# Mutating a minibinder against holo-[acyl-carrier-protein] synthase

The target is holo-[acyl-carrier-protein] synthase from Actinomycetes.

Target sequence: MAIRVGVDVVHISRMRRLLDQQPGLRTELFTSGERRTCGERRNGVGRLAARFAAKEAVLKAFGTGIGPRMRWIDVEIVTGALGRPSVQLYGEVAAVSARRGTQEIDVSLSHTGDVAVANAVVVTSPPDRPGEEEPSCCSS

Starting binder sequence: DEEEIKKEFEQMFEESFEHHWKLIKKRLGGEATEELRKEFRKAYDEEFEQFLEAFKEIMEDEQ

Modelled complex:
């Protein structure tokens, strides 16, 4: 088992300005479910910023960041039972997760003042496939 | 202010650690060993320290 952790911070007022200036950005960064859950009102931007921080934290825990063919909506923060967040993965991000043998992903997120923060943990089990990949390349 | 926000995040991070570990134990059962918990605490504290450095720099730039 391997455990990886990611953390991120987002300025809420900066997020609000970006979303106001770029109308298509909201749909680029957030799924329709996330937008419905967080709401369209002014205090909803803090919840959206926290979810963006959570997406960043998850990708940091994978060690990839946002890569080619990955989309921000490939990481969805879903409100589960009792309001607890959970993570759903799609597309290329889901493919990376599967290759790493991901056993568990969890996030925590919060915002206070003008700052949104998230942390993420990813637990992986090595895939069975490569038992040995001893690089026989002995470079000097 | 910065110190008050820092304390709130310190509390949030500590509560989150225990919550994450509870879920990990539930899902992994016997594979959630004390060795894995120690590795988790170490990785978690390292990420929190990096966050504090970045947070401090951002707050200084905003001021």
């Amino acid at each position: 088992m391997a455990i990886r952790v990611g953390v991120d911070v987002v300025h809420i007022s900066r997020m609000r300005r970006l979303l106001d200036q770029q109308p298509g950005l909201r749909t680029e960064l957030f799924t329709s479910g996330e937008r419905r859950t967080c709401g369209e009102r002014r205090n909803g931007v803090g919840r959206l910023a926290a979810r963006f921080a959570a997406k960043e934290a998850v990708l940091k825990a994978f060690g990839t960041g946002i890569g080619p063919r990955m989309r921000w909506i490939d990481v969805e923060i879903v409100t589960g039972a009792l309001g607890r967040p959970s993570v759903q993965l799609y597309g290329e991000v889901a493919a990376v997760s599967a290759r790493r043998g991901t056993q568990e992903i969890d996030v925590s997120l919060s915002h206070t003042g003008d700052v949104a923060v998230a942390n993420a943990v990813v637990v992986t089990s090595p895939p069975d496939r490569p038992g040995e990949e001893e690089p026989s390349c002995c470079s000097s | 202010d910065e110190e008050e926000i820092k304390k709130e995040f310190e509390q949030m991070f500590e509560e989150s650690f225990e919550h994450h570990w509870k879920l990990i134990k539930k899902r992994l059962g016997g594979e959630a060993t004390e060795e894995l918990r120690k590795e988790f605490r170490k990785a978690y504290d390292e990420e929190f320290e990096q966050f504090l450095e970045a947070f401090k720099e951002i707050m200084e730039d905003e001021q």

All structures and binding changes here are computational predictions, not measurements.

## Trial 1

What does L28F, in the binder's first helix, do to predicted binding?

It strengthens it, and the mutant becomes the working design. Leucine touches only target M1, whereas phenylalanine also reaches Q103, E104 and V123. The larger ring probably helps by covering more surface.

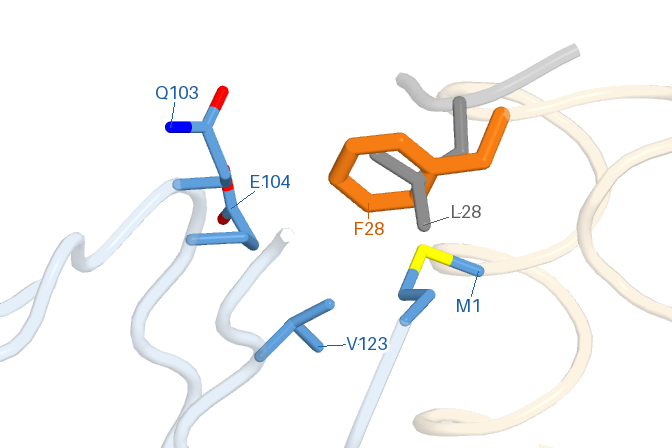
L28F beside target M1, Q103, E104 and V123, with the old side chain gray, the new one orange and target residues blue. Each close-up shows one of several predicted models, with close polar atoms joined by dashes; the description keeps to bonds found in a majority of the models.

## Trial 2

How does M59F, in the second helix, fare?

It ranks worse, so M59 stays. Both side chains only graze target V115, so the ring adds no packing of its own. The contacts do not explain the decline.

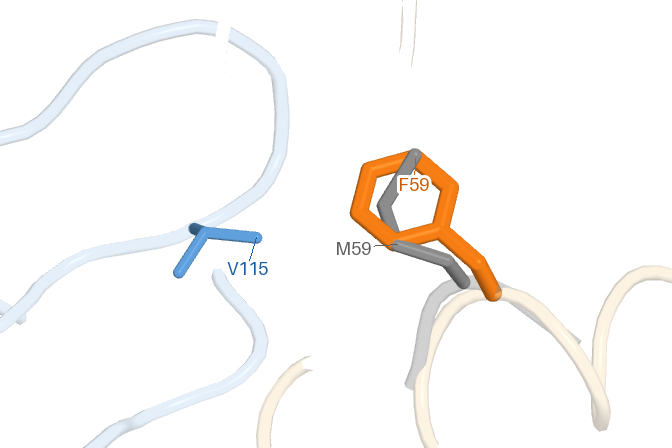
M59F near target V115.

## Trial 3

What follows from Y44M in the second helix?

Predicted binding is far weaker, and Y44 is retained. Tyrosine rests against target N119 and hydrogen-bonds to it, while methionine lies against target V5 instead. A nonpolar contact seems a poor substitute for that polar link.

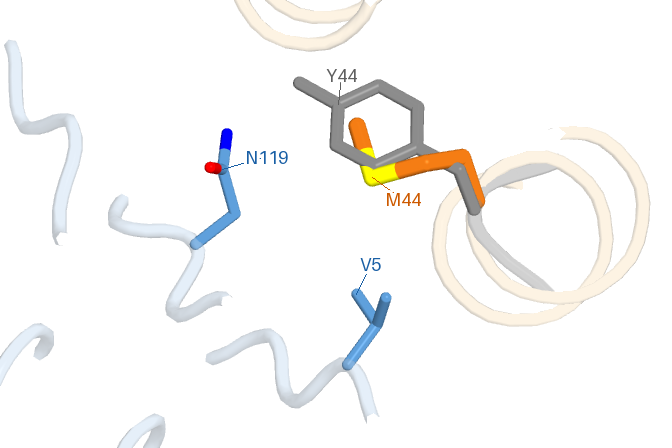
Y44M with target V5 and N119.

## Trial 4

How do F9V and E62M, one in each helix, perform together?

The pair comes out far behind in the prediction and is dropped. Binder F9 covers target H111, T112, V115 and V117, of which valine reaches only V117. E62M removes a negative charge near target D114 but also a hydrogen bond to target H11. Lost aromatic packing is a plausible cause, though neither mutation is tested alone.

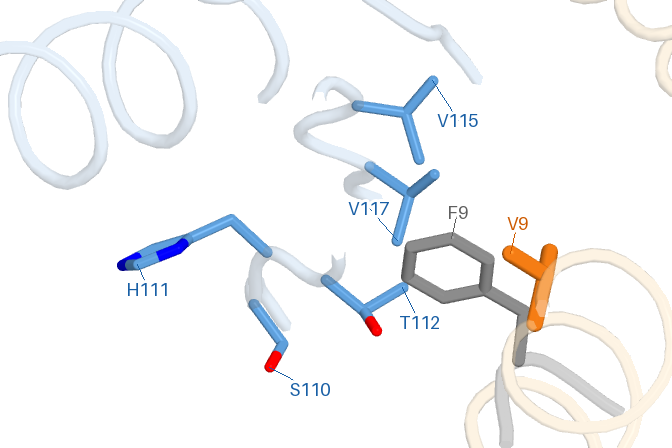
F9V with target H111, T112, V115 and V117.

## Trial 5

What happens when S16R places arginine midway along the first helix?

The design ranks far worse, so serine stays. Serine hydrogen-bonds to target S108; arginine bonds to that residue's backbone and to target S110 and N119. However, binder M12 loses its packing against target S108 and L109, and binder E8 its bond to target T112. The long side chain may crowd its neighbours.

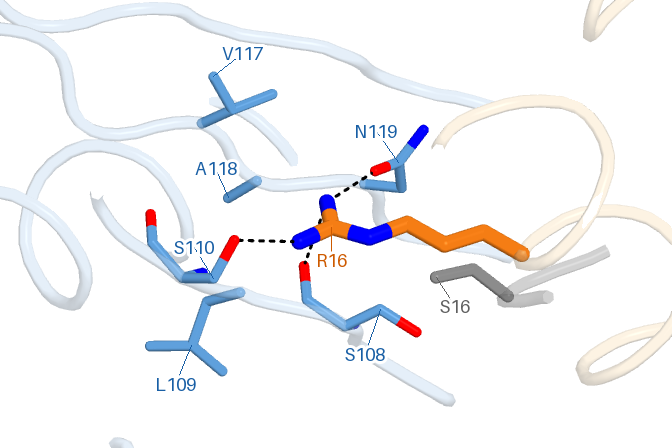
S16R among target S108, L109, S110 and N119.

## Trial 6

Where does H20G, a turn further along, leave the design?

It falls far behind in the prediction, and H20 is kept. Histidine hydrogen-bonds to target D106 and N119 and sits against V107 and V121, while glycine scarcely reaches D106. Removing the side chain probably costs both polar and packing interactions, and glycine can also destabilize a helix.

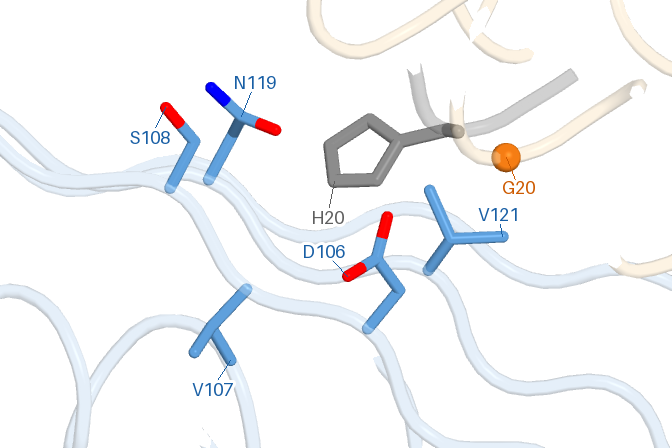
H20G with target D106, V107, N119 and V121.

## Trial 7

What is the effect of Y44D, which puts a short acidic residue in the second helix?

Predicted binding is much weaker, and the mutation is discarded. Aspartate loses tyrosine's packing and hydrogen bond with target N119 and only brushes target V5. As with methionine, the missing link from this position to N119 may be responsible.

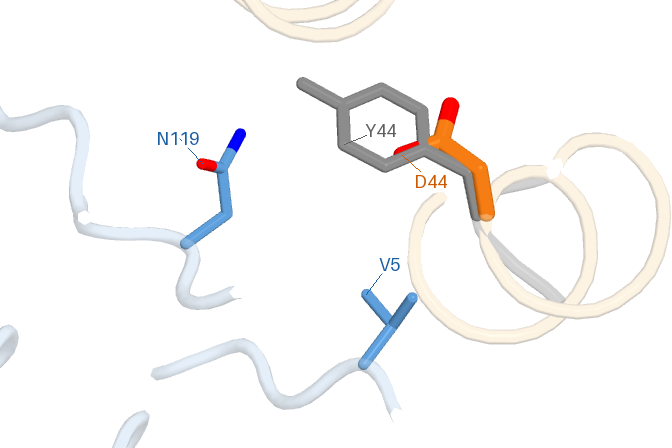
Y44D with target V5 and N119.

## Trial 8

Does I58L, late in the second helix, change the ranking?

Yes, it ranks worse, so I58 remains. Leucine keeps the contact with target H11 and adds target V9, but binder A54 loses its own contact with V9. The different branching may rearrange the packing unfavorably.

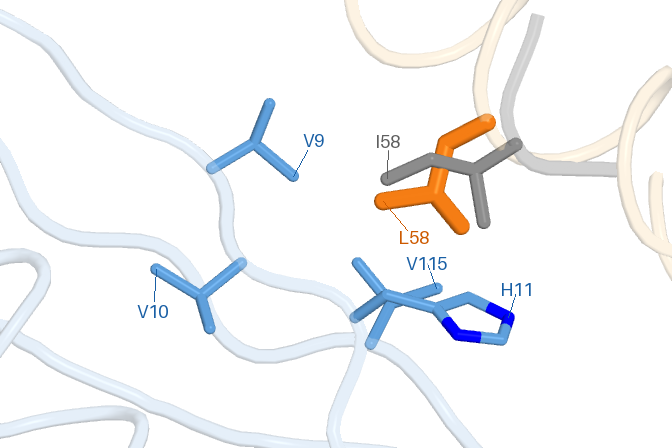
I58L beside target V9 and H11.

## Trial 9

How does E8H, early in the first helix, compare with the working design?

It comes out ahead in the prediction and is carried forward. Glutamate hydrogen-bonds to target T112, whereas histidine leans on T112 and bonds to target S110. A ring that can both pack and bond seems to suit these small polar residues. Binder S16 also switches its hydrogen bond from target S108 to N119.

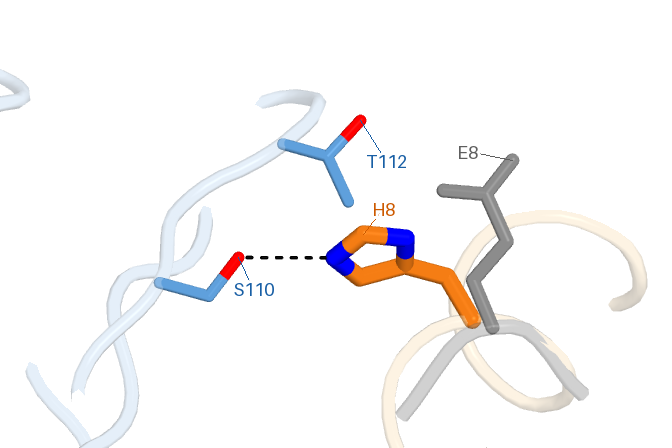
E8H with target S110 and T112.

## Trial 10

What comes of combining M12V and F28L in the first helix with A54L and F55T in the second?

The combination ranks far worse and is set aside. The prediction cannot place this binder reliably, so its contacts are unknown. Beforehand, binder M12 covers target S108 to S110 and V117, binder F28 covers the patch around target V123, and binder A54 and F55 touch target V9 and V115, respectively. Shrinking three of these side chains while enlarging the fourth may spoil the fit, but no single mutation can be blamed.

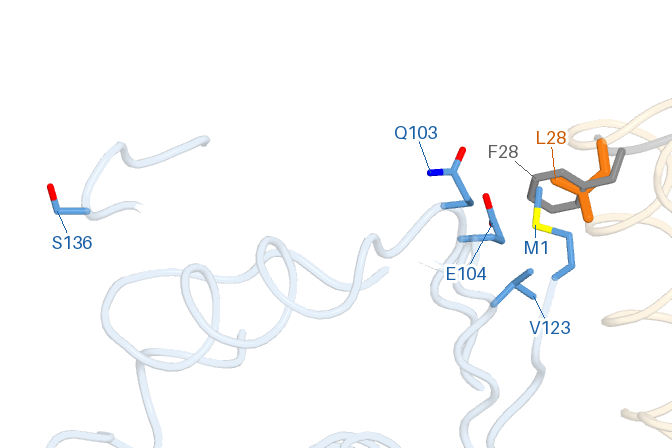
F28L with target M1, Q103, E104 and V123.

## Trial 11

What does exchanging a ring for a branched chain through F51L do?

The ranking is about the same, and F51 stays in the second helix. Leucine preserves the packing against target V9 and V117 and adds V7 and D8. This suggests that the site needs hydrophobic bulk but not necessarily a ring.

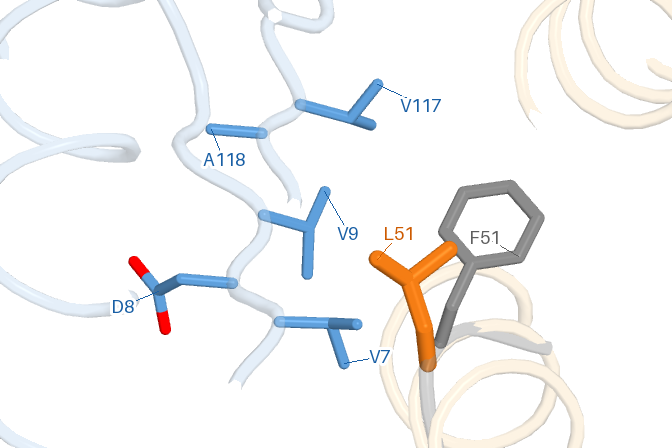
F51L with target V7, D8, V9 and V117.

## Trial 12

How does the design respond to M12F, H19R and K26R in the first helix, plus A43M in the second?

Predicted binding is stronger, and all four join the working design. Binder F12 keeps methionine's contacts and adds target N119. Binder M43 settles against target I3 and V5, where alanine hardly reaches V5. Binder R19 trades histidine's hydrogen bond with target D106 for one with S108, although it approaches the like-charged target R84. Binder position 26 makes no lasting contact either way. Fuller packing at 12 and 43 could explain the gain, but the contributions are not separated.

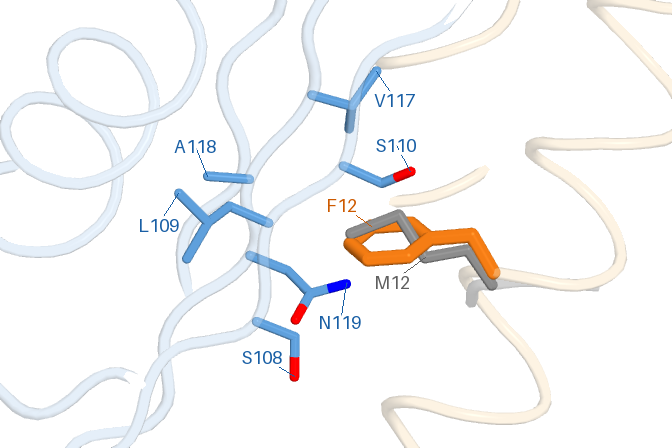
M12F with target S108, L109, S110, V117 and N119.

## Trial 13

Does R27N, late in the first helix, alter predicted binding?

It stays essentially level, and R27 is retained. Arginine forms a salt bridge with target E104, while asparagine simply rests against it. Binder I24 and F28 also lose some packing, yet neither this nor the salt bridge appears decisive.

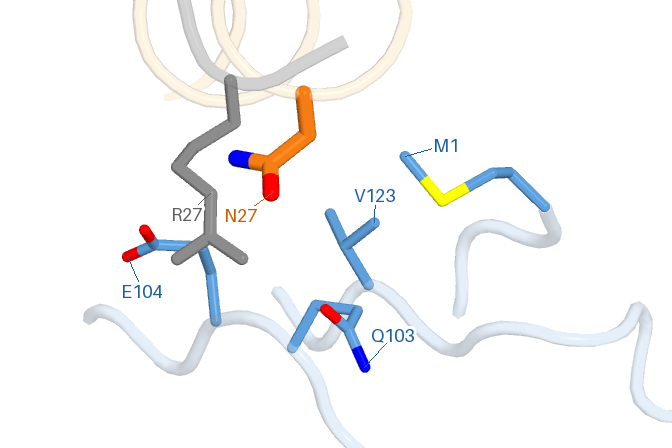
R27N near target M1, Q103, E104 and V123, with the old binder laid onto the new pose.

## Trial 14

What results from pairing F12W in the first helix with Q50V in the second?

The pair roughly ties with the working design and is not adopted. Tryptophan keeps phenylalanine's contacts and adds target A118, while valine touches target V7 just as glutamine does. There seems to be room for a larger ring, with no evident benefit in this pairing.

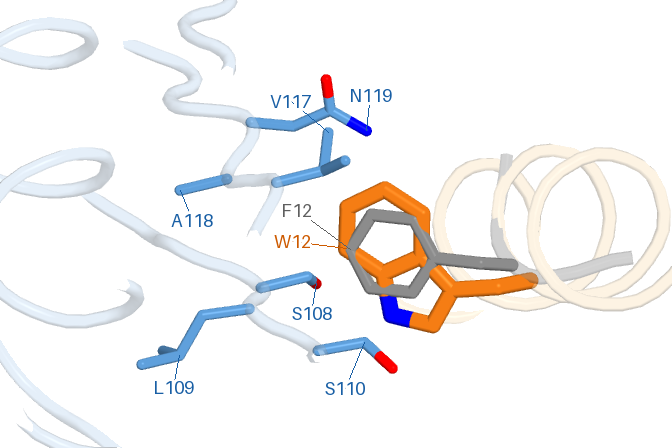
F12W with target S108, L109, S110, V117, A118 and N119.

## Trial 15

Where does L23M, in the first helix, rank?

It ranks about even, so L23 stays. Both side chains lie against target E104 and D106, suggesting that either medium-sized nonpolar residue can cover this spot.

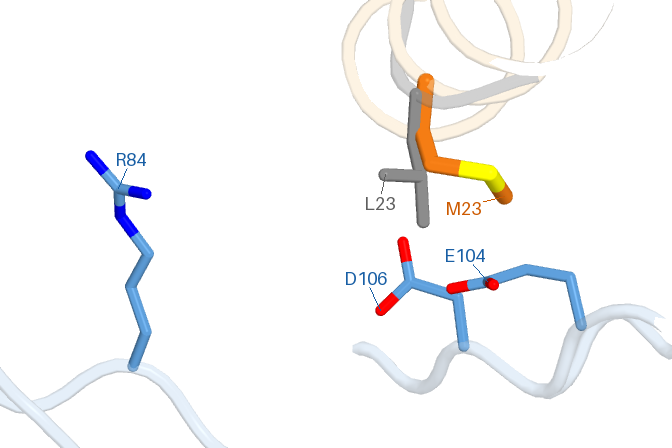
L23M beside target E104 and D106.

## Trial 16

What do Y44Q and E47S, a turn apart in the second helix, do together?

They come out ahead in the prediction, and both are kept. Glutamine gives up tyrosine's packing against target V5 and N119 but preserves the hydrogen bond to N119, which methionine and aspartate lack. Serine still touches target V7, though it loses glutamate's bond to that backbone and its contacts with V5 and G6. The preserved bond may explain why glutamine is tolerated, but the contacts do not account for the gain, and neither mutation can be credited alone.

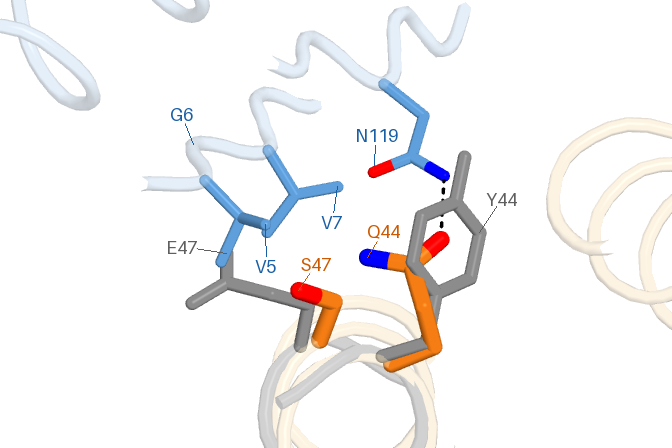
Y44Q and E47S with target V5, G6, V7 and N119.

## Trial 17

How do H8N, R19Q, H20N and R27L, all in the first helix, fare as a set?

Predicted binding is far weaker, and the working design stands. Binder N8 loses the hydrogen bond to target S110 and only skims T112. Binder Q19 hydrogen-bonds to target D106 and S108 but lacks arginine's salt bridge to D106. Binder N20 bonds to target D106 and N119 instead of S108, and its packing shrinks to V121 alone. Binder L27 gives up the salt bridge to target E104, which binder R26 takes over. Losing both histidine rings may matter, though the four effects cannot be disentangled.

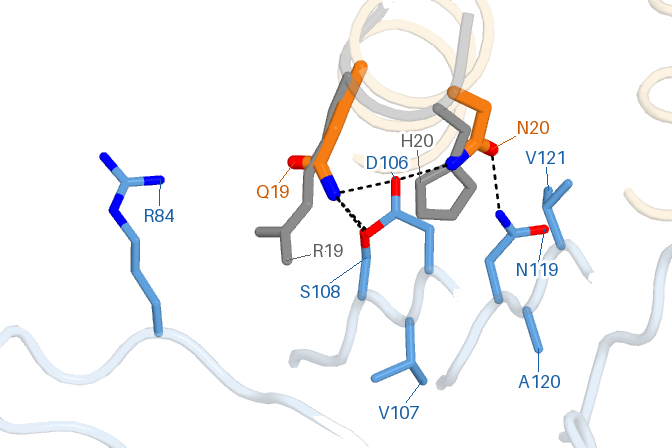
H20N and R19Q with target R84, D106, V107, S108, N119 and V121.

## Trial 18

What does adding a hydroxyl through F9Y do in the first helix?

The ranking hardly moves, and F9 stays. Tyrosine keeps most of the ring's packing and hydrogen-bonds to the target backbone at S110, T112 and V115. Its packing against target H111 disappears, as does that of binder I5 against target T112. The new bonds may only offset these losses and the cost of burying a hydroxyl.

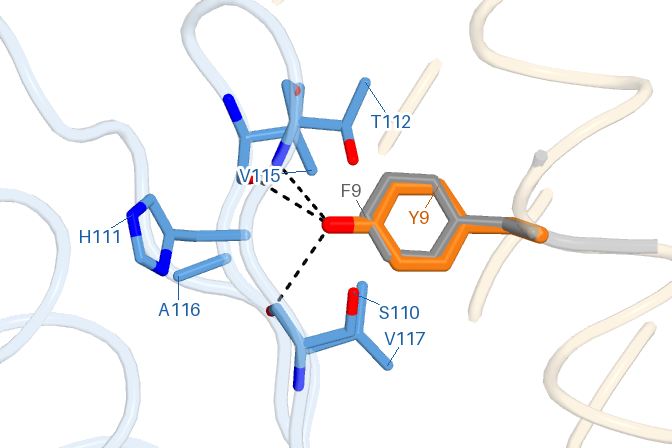
F9Y with target S110, H111, T112, V115 and V117.

## The final design and what the target wants

The best design is the one from trial 16, carrying E8H, M12F, H19R, K26R, L28F, A43M, Y44Q and E47S. It ranks far better than the start, and its interface is predicted with confidence.

Final binder sequence: DEEEIKKHFEQFFEESFERHWKLIKRRFGGEATEELRKEFRKMQDESFEQFLEAFKEIMEDEQ

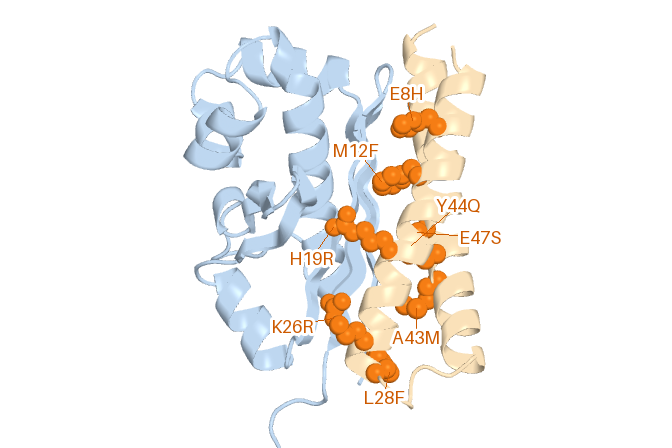
The whole final complex, with the target pale blue, the binder pale orange and side chains that differ from the start as orange spheres.

The predictions favor two helices that lay sizeable nonpolar side chains across the target's strands. Aromatic rings suit binder positions 9 and 12, near target S110 and V117, and position 28, near target M1 and V123. Binder F40 and M43 cover target I3 and V5, while phenylalanine or leucine at binder position 51 covers target V9 and V117.

Among polar residues, the predictions favor histidine at binder positions 8 and 20, where it both packs and hydrogen-bonds, a small serine at 16, and tyrosine or glutamine at 44 to bond with target N119. Binder positions 23 and 27 appear more tolerant.

They disfavor arginine at 16, glycine at 20, methionine or aspartate at 44 and, less sharply, leucine at 58 or phenylalanine at 59. Shrinking the large side chains at 9, 12 or 55 also looks risky, although that evidence comes only from combined mutations.